# A nanobody against nucleoside 2-deoxyribosyltransferase

Our target is nucleoside 2-deoxyribosyltransferase: MSQKKIYIAGPEVFLSDGGTAYYDKVRELLSAKQVIPMICTDNKISGALNIRNANIDMIKECDAIIADLSPFRSHEPDCGTAFEVGYAAARGKQILVYTSDLRSMTEKYGGTKDADGLTIEDFSLPFNLMLYDGTPIFGSFEEAFEYFCKTSL

The starting nanobody, numbered sequentially along its chain: QVQLQESGGGLVQAGGSLRLSCAASGTIRTFYAMGWYRQAPGKEREFVAAIKYDGSTKYADSVKGRFTISRDNAKNTVYLQMNSLKPEDTAVYYCAVEGWDTAVDKFTDYWGQGTQVTVSS

Structure prediction before any mutation:
């Protein structure tokens, strides 16, 4: 049987260590189950368009995506990660998402209006409804990965 | 800690109905499967019904058409509707749940204490 490939999406590349500790843990978890992690920094590619296109190609090749939709720079998830989730969905890939903050958007913003008077979604979801496909929203990478193992391996 | 609260057991005449409930609480969250097993005196515990994360259901042959499993995700509760009960359905019914336990960071199996169902002829 060919090994399953998981595209690892999230803003961890922007951490001060470039995501090294996070990606090392991801590799450790996935290797124990003979699953291949597809990680953007592995390609050693420079230039925004080149990086974007390489990530697109990895998503095309993967069986599933695990995406960190934790608040990033705000209550909202990283927009690049949200794009990758949307593209993976269009390609029919299995989507697993997690967040460090499972509170609803109205709980995060403290009401149904933000500081500029714009409406906050009230669907009991921790992020924009377009990122929810009916699969459970997980609380950690580990939960998402173990769920993948039980349902897809 | 994870707690399973079973209810709905009791004594019923043959041909009657009962509805079992099992509510899960504590550090368990994402449920892979919820279901029911039963054990009559002197017998091994046997599978009755299960409902999985994707809503799919499975039933033992002996209960098909008579028992219906369902769940309420908002309440973390699984139900077993038992119709057309027979004396051979008499057993202790155990709730079984597999879900993610945040206290140990793994999918873990939990069992209820059991609720007695007695069907008189």
């Amino acid at each position: 049987m060919s090994q399953k490939k998981i595209y690892i999406a999230g803003p961890e590349v922007f951490l001060s260590d470039g995501g090294t500790a996070y990606y090392d843990k991801v590799r450790e978890l996935l290797s124990a189950k003979q699953v291949i992690p597809m990680i953007c920094t592995d390609n050693k590619i420079s230039g925004a368009l080149n990086i974007r296109n390489a990530n697109i190609d990895m998503i095309k090749e993967c069986d599933a995506i695990i995406a960190d939709l934790s608040p990033f720079r705000s209550h909202e998830p990283d927009c690049g990660t949200a794009f990758e989730v949307g593209y993976a969905a269009a390609r029919g890939k299995q989507i697993l998402v997690y967040t460090s903050d499972l509170r609803s958007m109205t709980e995060k913003y403290g009401g149904t209006k933000d500081a500029d008077g714009l409406t906050i979604e009230d669907f009991s979801l921790p992020f924009n409804l377009m990122l929810y496909d009916g699969t459970p929203i997980f609380g950690s990478f580990e939960e998402a990965f173990e769920y993948f193992c039980k349902t897809s391996l | 800690q994870v707690q399973l609260q079973e209810s709905g057991g009791g004594l019923v005449q043959a041909g009657g109905s009962l509805r079992l409930s099992c509510a899960a609480s504590g550090t368990i969250r994402t449920f892979y499967a919820m279901g029911w097993y039963r054990q009559a005196p002197g017998k091994e515990r046997e599978f009755v019904a299960a409902i999985k994360y994707d809503g799919s259901t499975k039933y033992a042959d002996s209960v098909k058409g008579r028992f219906t499993i369902s769940r309420d995700n908002a309440k973390n509760t699984v139900y077993l509707q038992m119709n057309s009960l027979k004396p051979e359905d008499t057993a202790v019914y155990y709730c079984a749940v597999e879900g993610w336990d945040t206290a140990v960071d793994k999918f873990t199996d939990y069992w209820g204490q059991g609720t007695q169902v007695t069907v008189s002829s």

All the structures and binding effects we discuss are computed predictions, not measurements.

## Y53I

We begin in the nanobody's CDR2 with Y53I, which ranks about level with the parent, our best design so far. Tyr53 lies against the target's Tyr147 and Thr151. Isoleucine instead meets target Pro136, which binder Thr30 stops touching. The trade seems even, and we keep tyrosine.

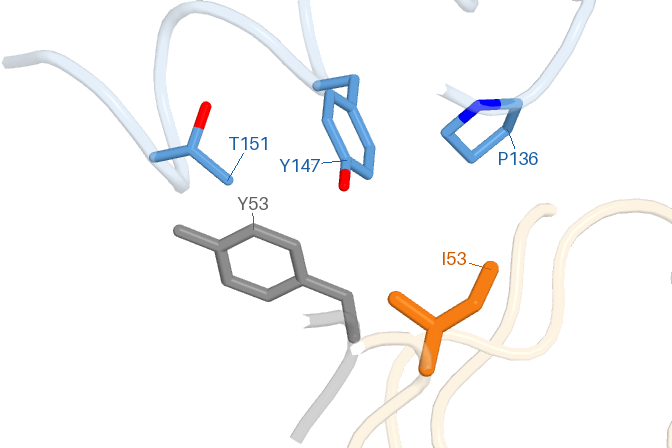
Y53I with target Pro136, Tyr147 and Thr151, showing the old side chain in gray, the new in orange and target residues in blue. Only one of the repeated predictions is pictured each time, with dashes for its possible hydrogen bonds; some don't hold up in repeat predictions, and the text doesn't count them.

## W100I

W100I, in CDR3, ranks far lower. The parent's tryptophan spreads across the target's Glu142, Glu143 and Glu146, whereas the mutant cannot be placed with confidence. Isoleucine probably covers too little of the glutamates' carbon stems.

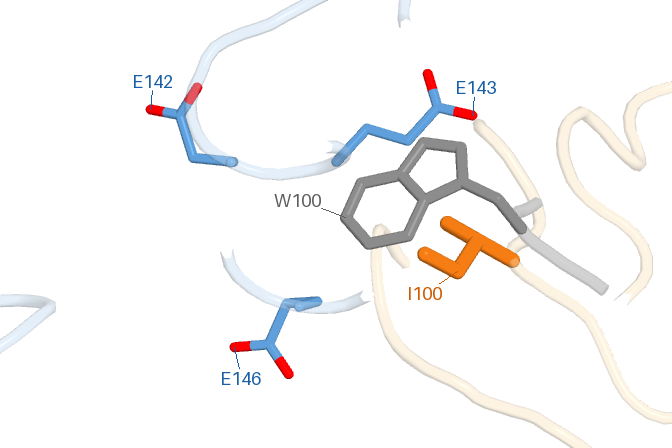
W100I laid onto the parent's pose, with target Glu142, Glu143 and Glu146.

## T30R

In CDR1, T30R makes a much poorer predicted binder, with no reliable pose. Thr30 nestles against target Pro136, Phe138 and Tyr147 and hydrogen-bonds to Glu143. A charged arginine is plausibly ill suited to that largely nonpolar patch.

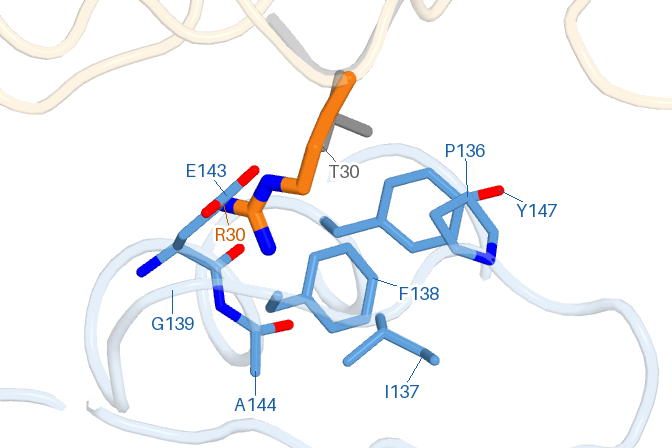
T30R overlaid on the parent's pose, with target Pro136, Phe138, Glu143 and Tyr147.

## Y53W

With Y53W, predicted affinity is lower. The larger ring leaves the target's Tyr147 and Thr151 for Thr135 and Pro136. Isoleucine makes a similar move at no cost, so the contacts alone don't explain this loss.

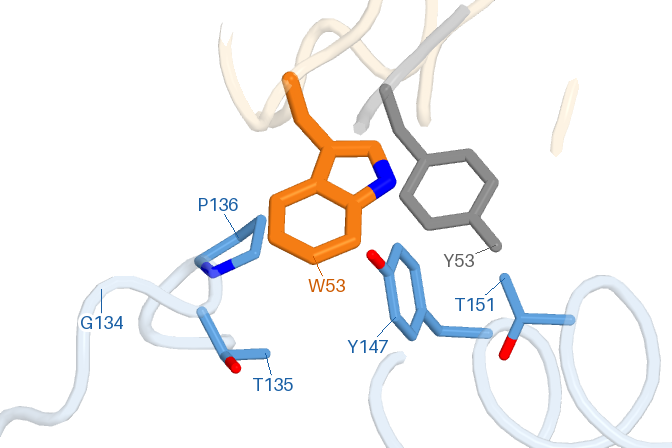
Y53W with target Thr135, Pro136, Tyr147 and Thr151.

## R29N

Back in CDR1, R29N ranks far below the parent. Arg29 rests on target Glu143, forms a salt bridge with it, and hydrogen-bonds to the backbone of Ile137. The mutant's placement is uncertain, presumably because asparagine has neither the reach nor the charge.

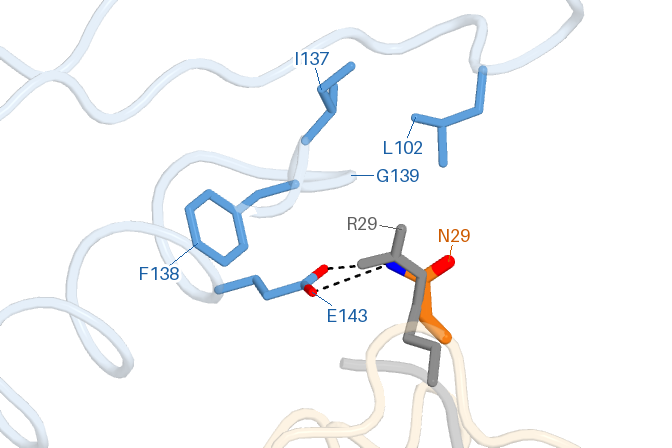
R29N with target Ile137, Phe138 and Glu143.

## T30P

Predicted affinity is far lower for T30P, and no dependable pose emerges. Proline is nonpolar, but it restricts the backbone and cannot donate a hydrogen bond. Either property could upset the fit that threonine makes with the target's Glu143 and nearby rings.

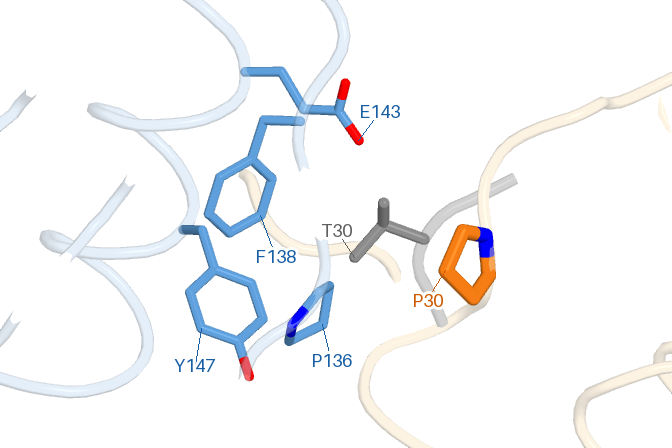
T30P placed on the parent's pose, with target Pro136, Phe138, Glu143 and Tyr147.

## E98R

The CDR3 change E98R gives a far poorer predicted binder. Glu98 forms a salt bridge with target Lys150, and the mutant has no convincing docked arrangement. Two positive charges would now face each other, so repulsion is the likely cause.

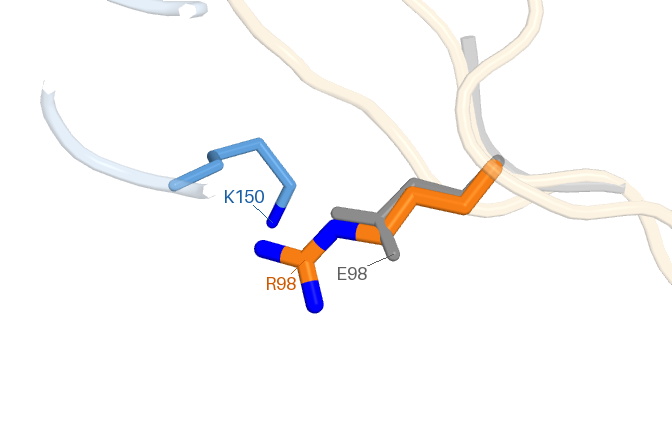
E98R superimposed on the parent's pose, with target Lys150.

## Y53R

Y53R ranks much lower, and the model cannot settle on a pose. We exchange a ring lying on target Tyr147 and Thr151 for a long, charged chain, which may be unwelcome on that uncharged surface.

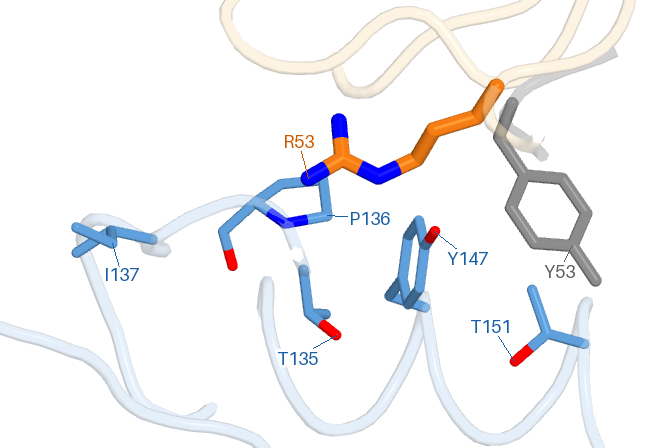
Y53R laid onto the parent's pose, with target Pro136, Tyr147 and Thr151.

## T30W

T30W ranks far higher and becomes the parent. Tryptophan keeps threonine's contacts with target Pro136, Phe138 and Tyr147, still hydrogen-bonds to Glu143, and also reaches Glu146. Unlike arginine or proline, it offers a broad aromatic face, which probably covers this patch well.

Notice that the gain comes despite losses elsewhere. Binder Arg29 gives up its bond to Ile137, Glu98 its salt bridge to Lys150, and Trp100 its contact with Glu142.

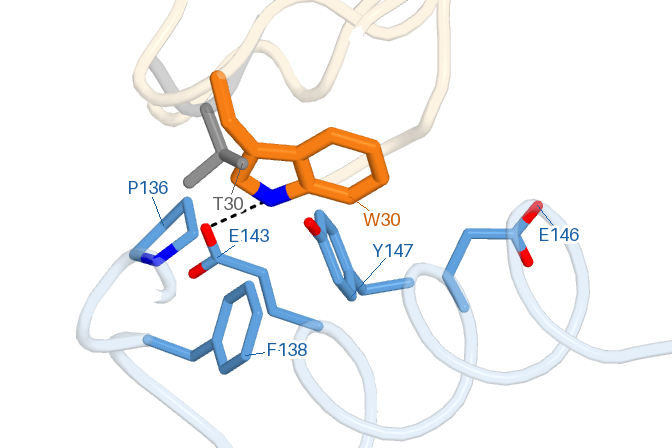
T30W with target Pro136, Phe138, Glu143, Glu146 and Tyr147.

## R29K

On this new parent, R29K has much lower predicted affinity. Lysine keeps the salt bridge to target Glu143 and restores the bond to the Ile137 backbone, while binder Glu98 regains Lys150. But lysine does not lie against Glu143 as arginine does, and binder Trp30 loses Glu146. Charge alone appears insufficient; arginine's flat tip may matter too.

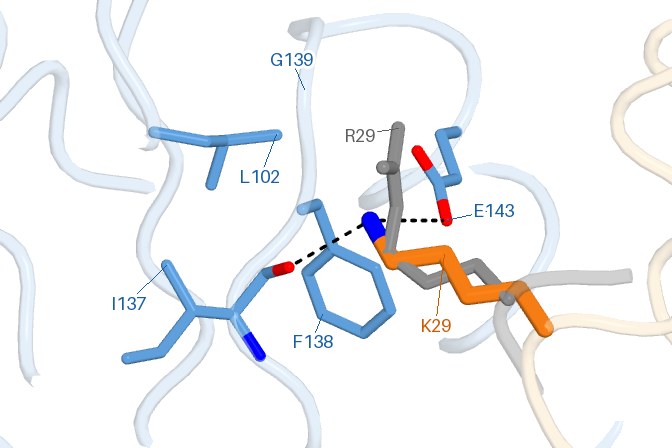
R29K with target Ile137, Phe138 and Glu143.

## Y32W

Y32W, also in CDR1, is a far poorer predicted binder. Tyrosine touches target Lys150, and tryptophan adds Thr151. Around it, binder Arg29 picks up Leu102 and the Ile137 backbone, Tyr53 shifts from Thr151 to Pro136, and Trp30 loses Glu146. The bigger ring may displace its neighbors, though these contacts don't account for so large a drop.

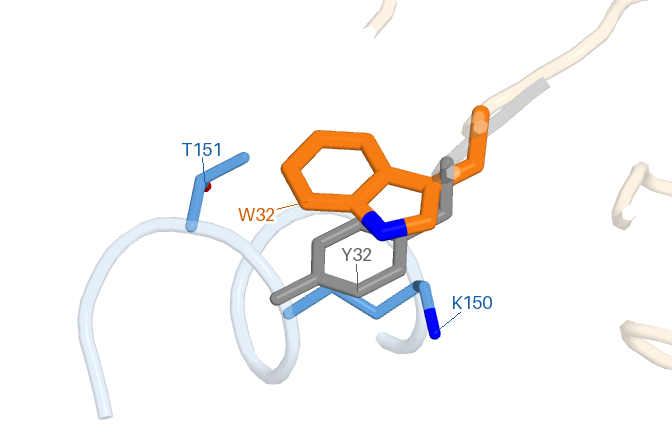
Y32W with target Lys150 and Thr151.

## W100N

Predicted affinity is much lower with W100N. The parent's ring covers target Glu143 and Glu146, and without it we get no trustworthy pose. A polar replacement fares badly just as a nonpolar one does, suggesting that tryptophan's breadth is what counts.

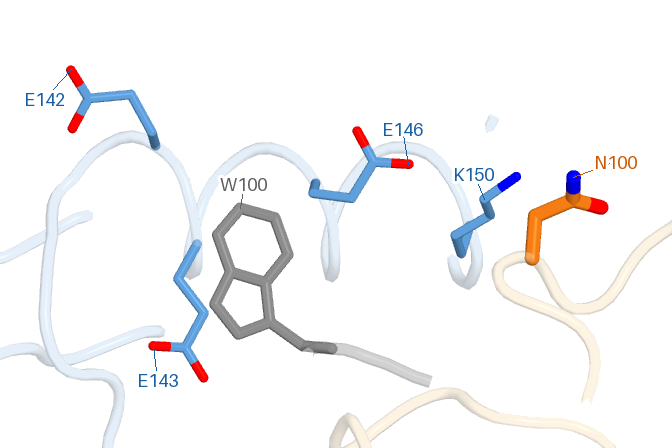
W100N overlaid on the parent's pose, with target Glu142, Glu143, Glu146 and Lys150.

## F107M

F107M, in CDR3, is a better predicted binder, and we carry it forward alongside T30W. Methionine sits against target Glu146 and Lys150, as phenylalanine does. Binder Glu98 recovers its salt bridge to Lys150, while Trp30 lets go of Glu146. A flexible, unbranched chain may fit more easily between those long target side chains.

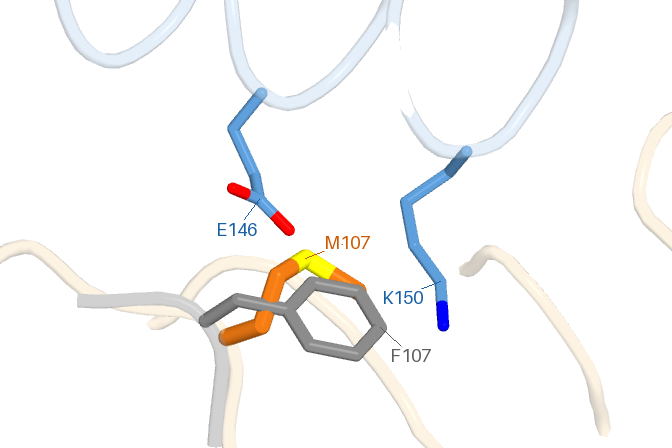
F107M with target Glu146 and Lys150.

## R29N with Trp30 and Met107

In this background, R29N again ranks far lower and yields no credible pose. The parent's Arg29 has no bond to target Ile137 here, so its charge pairing and close fit with Glu143 seem to be what asparagine cannot replace.

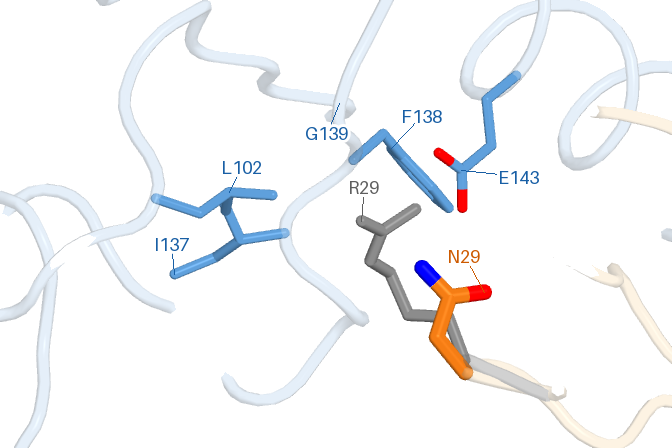
R29N placed on the parent's pose, with target Ile137, Phe138 and Glu143.

## Y53N

Y53N ranks below the parent. Tyr53 now leans on target Thr151 and hydrogen-bonds to its backbone, whereas asparagine only grazes Thr151 and Tyr147. It is probably too small and polar to make a useful contact.

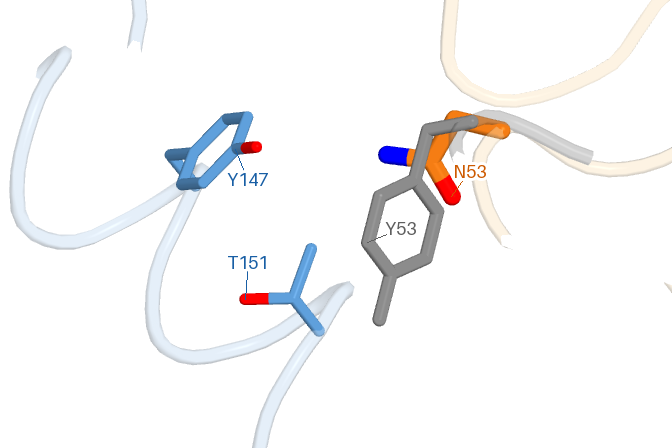
Y53N with target Tyr147 and Thr151.

## M107I

M107I is a poorer predicted binder. Isoleucine touches the same target residues as methionine, Glu146 and Lys150, so the contacts leave the difference unexplained. Perhaps its branched shape, like phenylalanine's rigid ring, adapts less well.

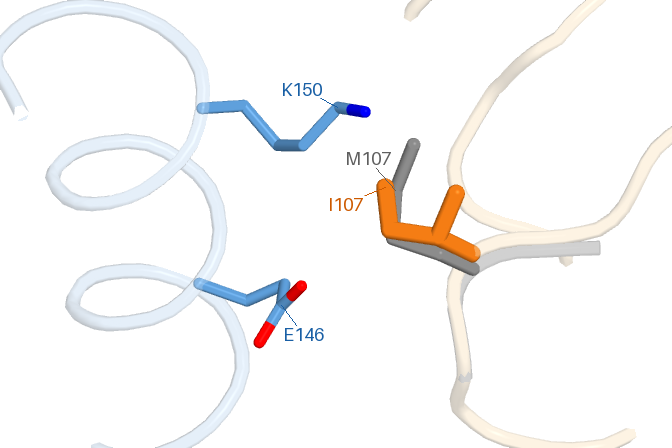
M107I with target Glu146 and Lys150.

## What this target wants

Our best design is T30W+F107M, which ranks far higher than the start and has a confidently predicted interface.

Here is its sequence: QVQLQESGGGLVQAGGSLRLSCAASGTIRWFYAMGWYRQAPGKEREFVAAIKYDGSTKYADSVKGRFTISRDNAKNTVYLQMNSLKPEDTAVYYCAVEGWDTAVDKMTDYWGQGTQVTVSS

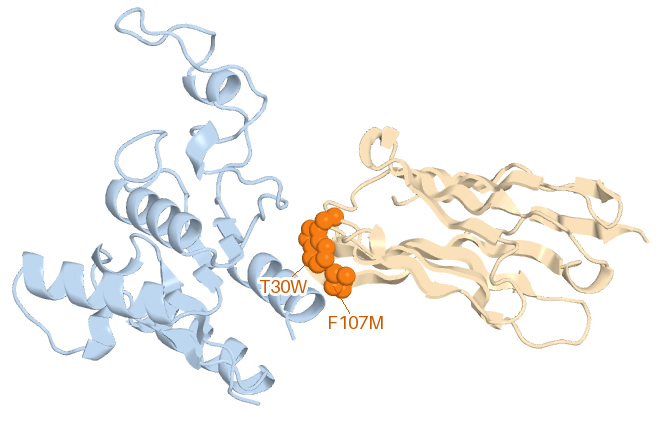
The whole final complex, with the target pale blue, the binder pale orange and the changed side chains of Trp30 and Met107 as orange spheres.

So what do the predictions favor? They favor a binder that covers the target's helical face from Glu143 to Thr151 and the neighboring loop at Pro136 and Phe138. That means tryptophan at binder position 30, over the nonpolar patch, and another at 100, across Glu143 and Glu146.

Beside those rings, they favor complementary charges: binder Arg29 against target Glu143, and binder Glu98 against target Lys150. Flexible methionine suits position 107, and tyrosine suits 32 and 53, although isoleucine does about as well at 53 in the starting design.

The predictions argue against shrinking Trp100, replacing Arg29 even with lysine, putting arginine at 30, 53 or 98, and putting proline at 30. They also disfavor tryptophan at 32 or 53, asparagine at 53 and isoleucine at 107. Extra bulk appears useful only where the target has a surface that fits it.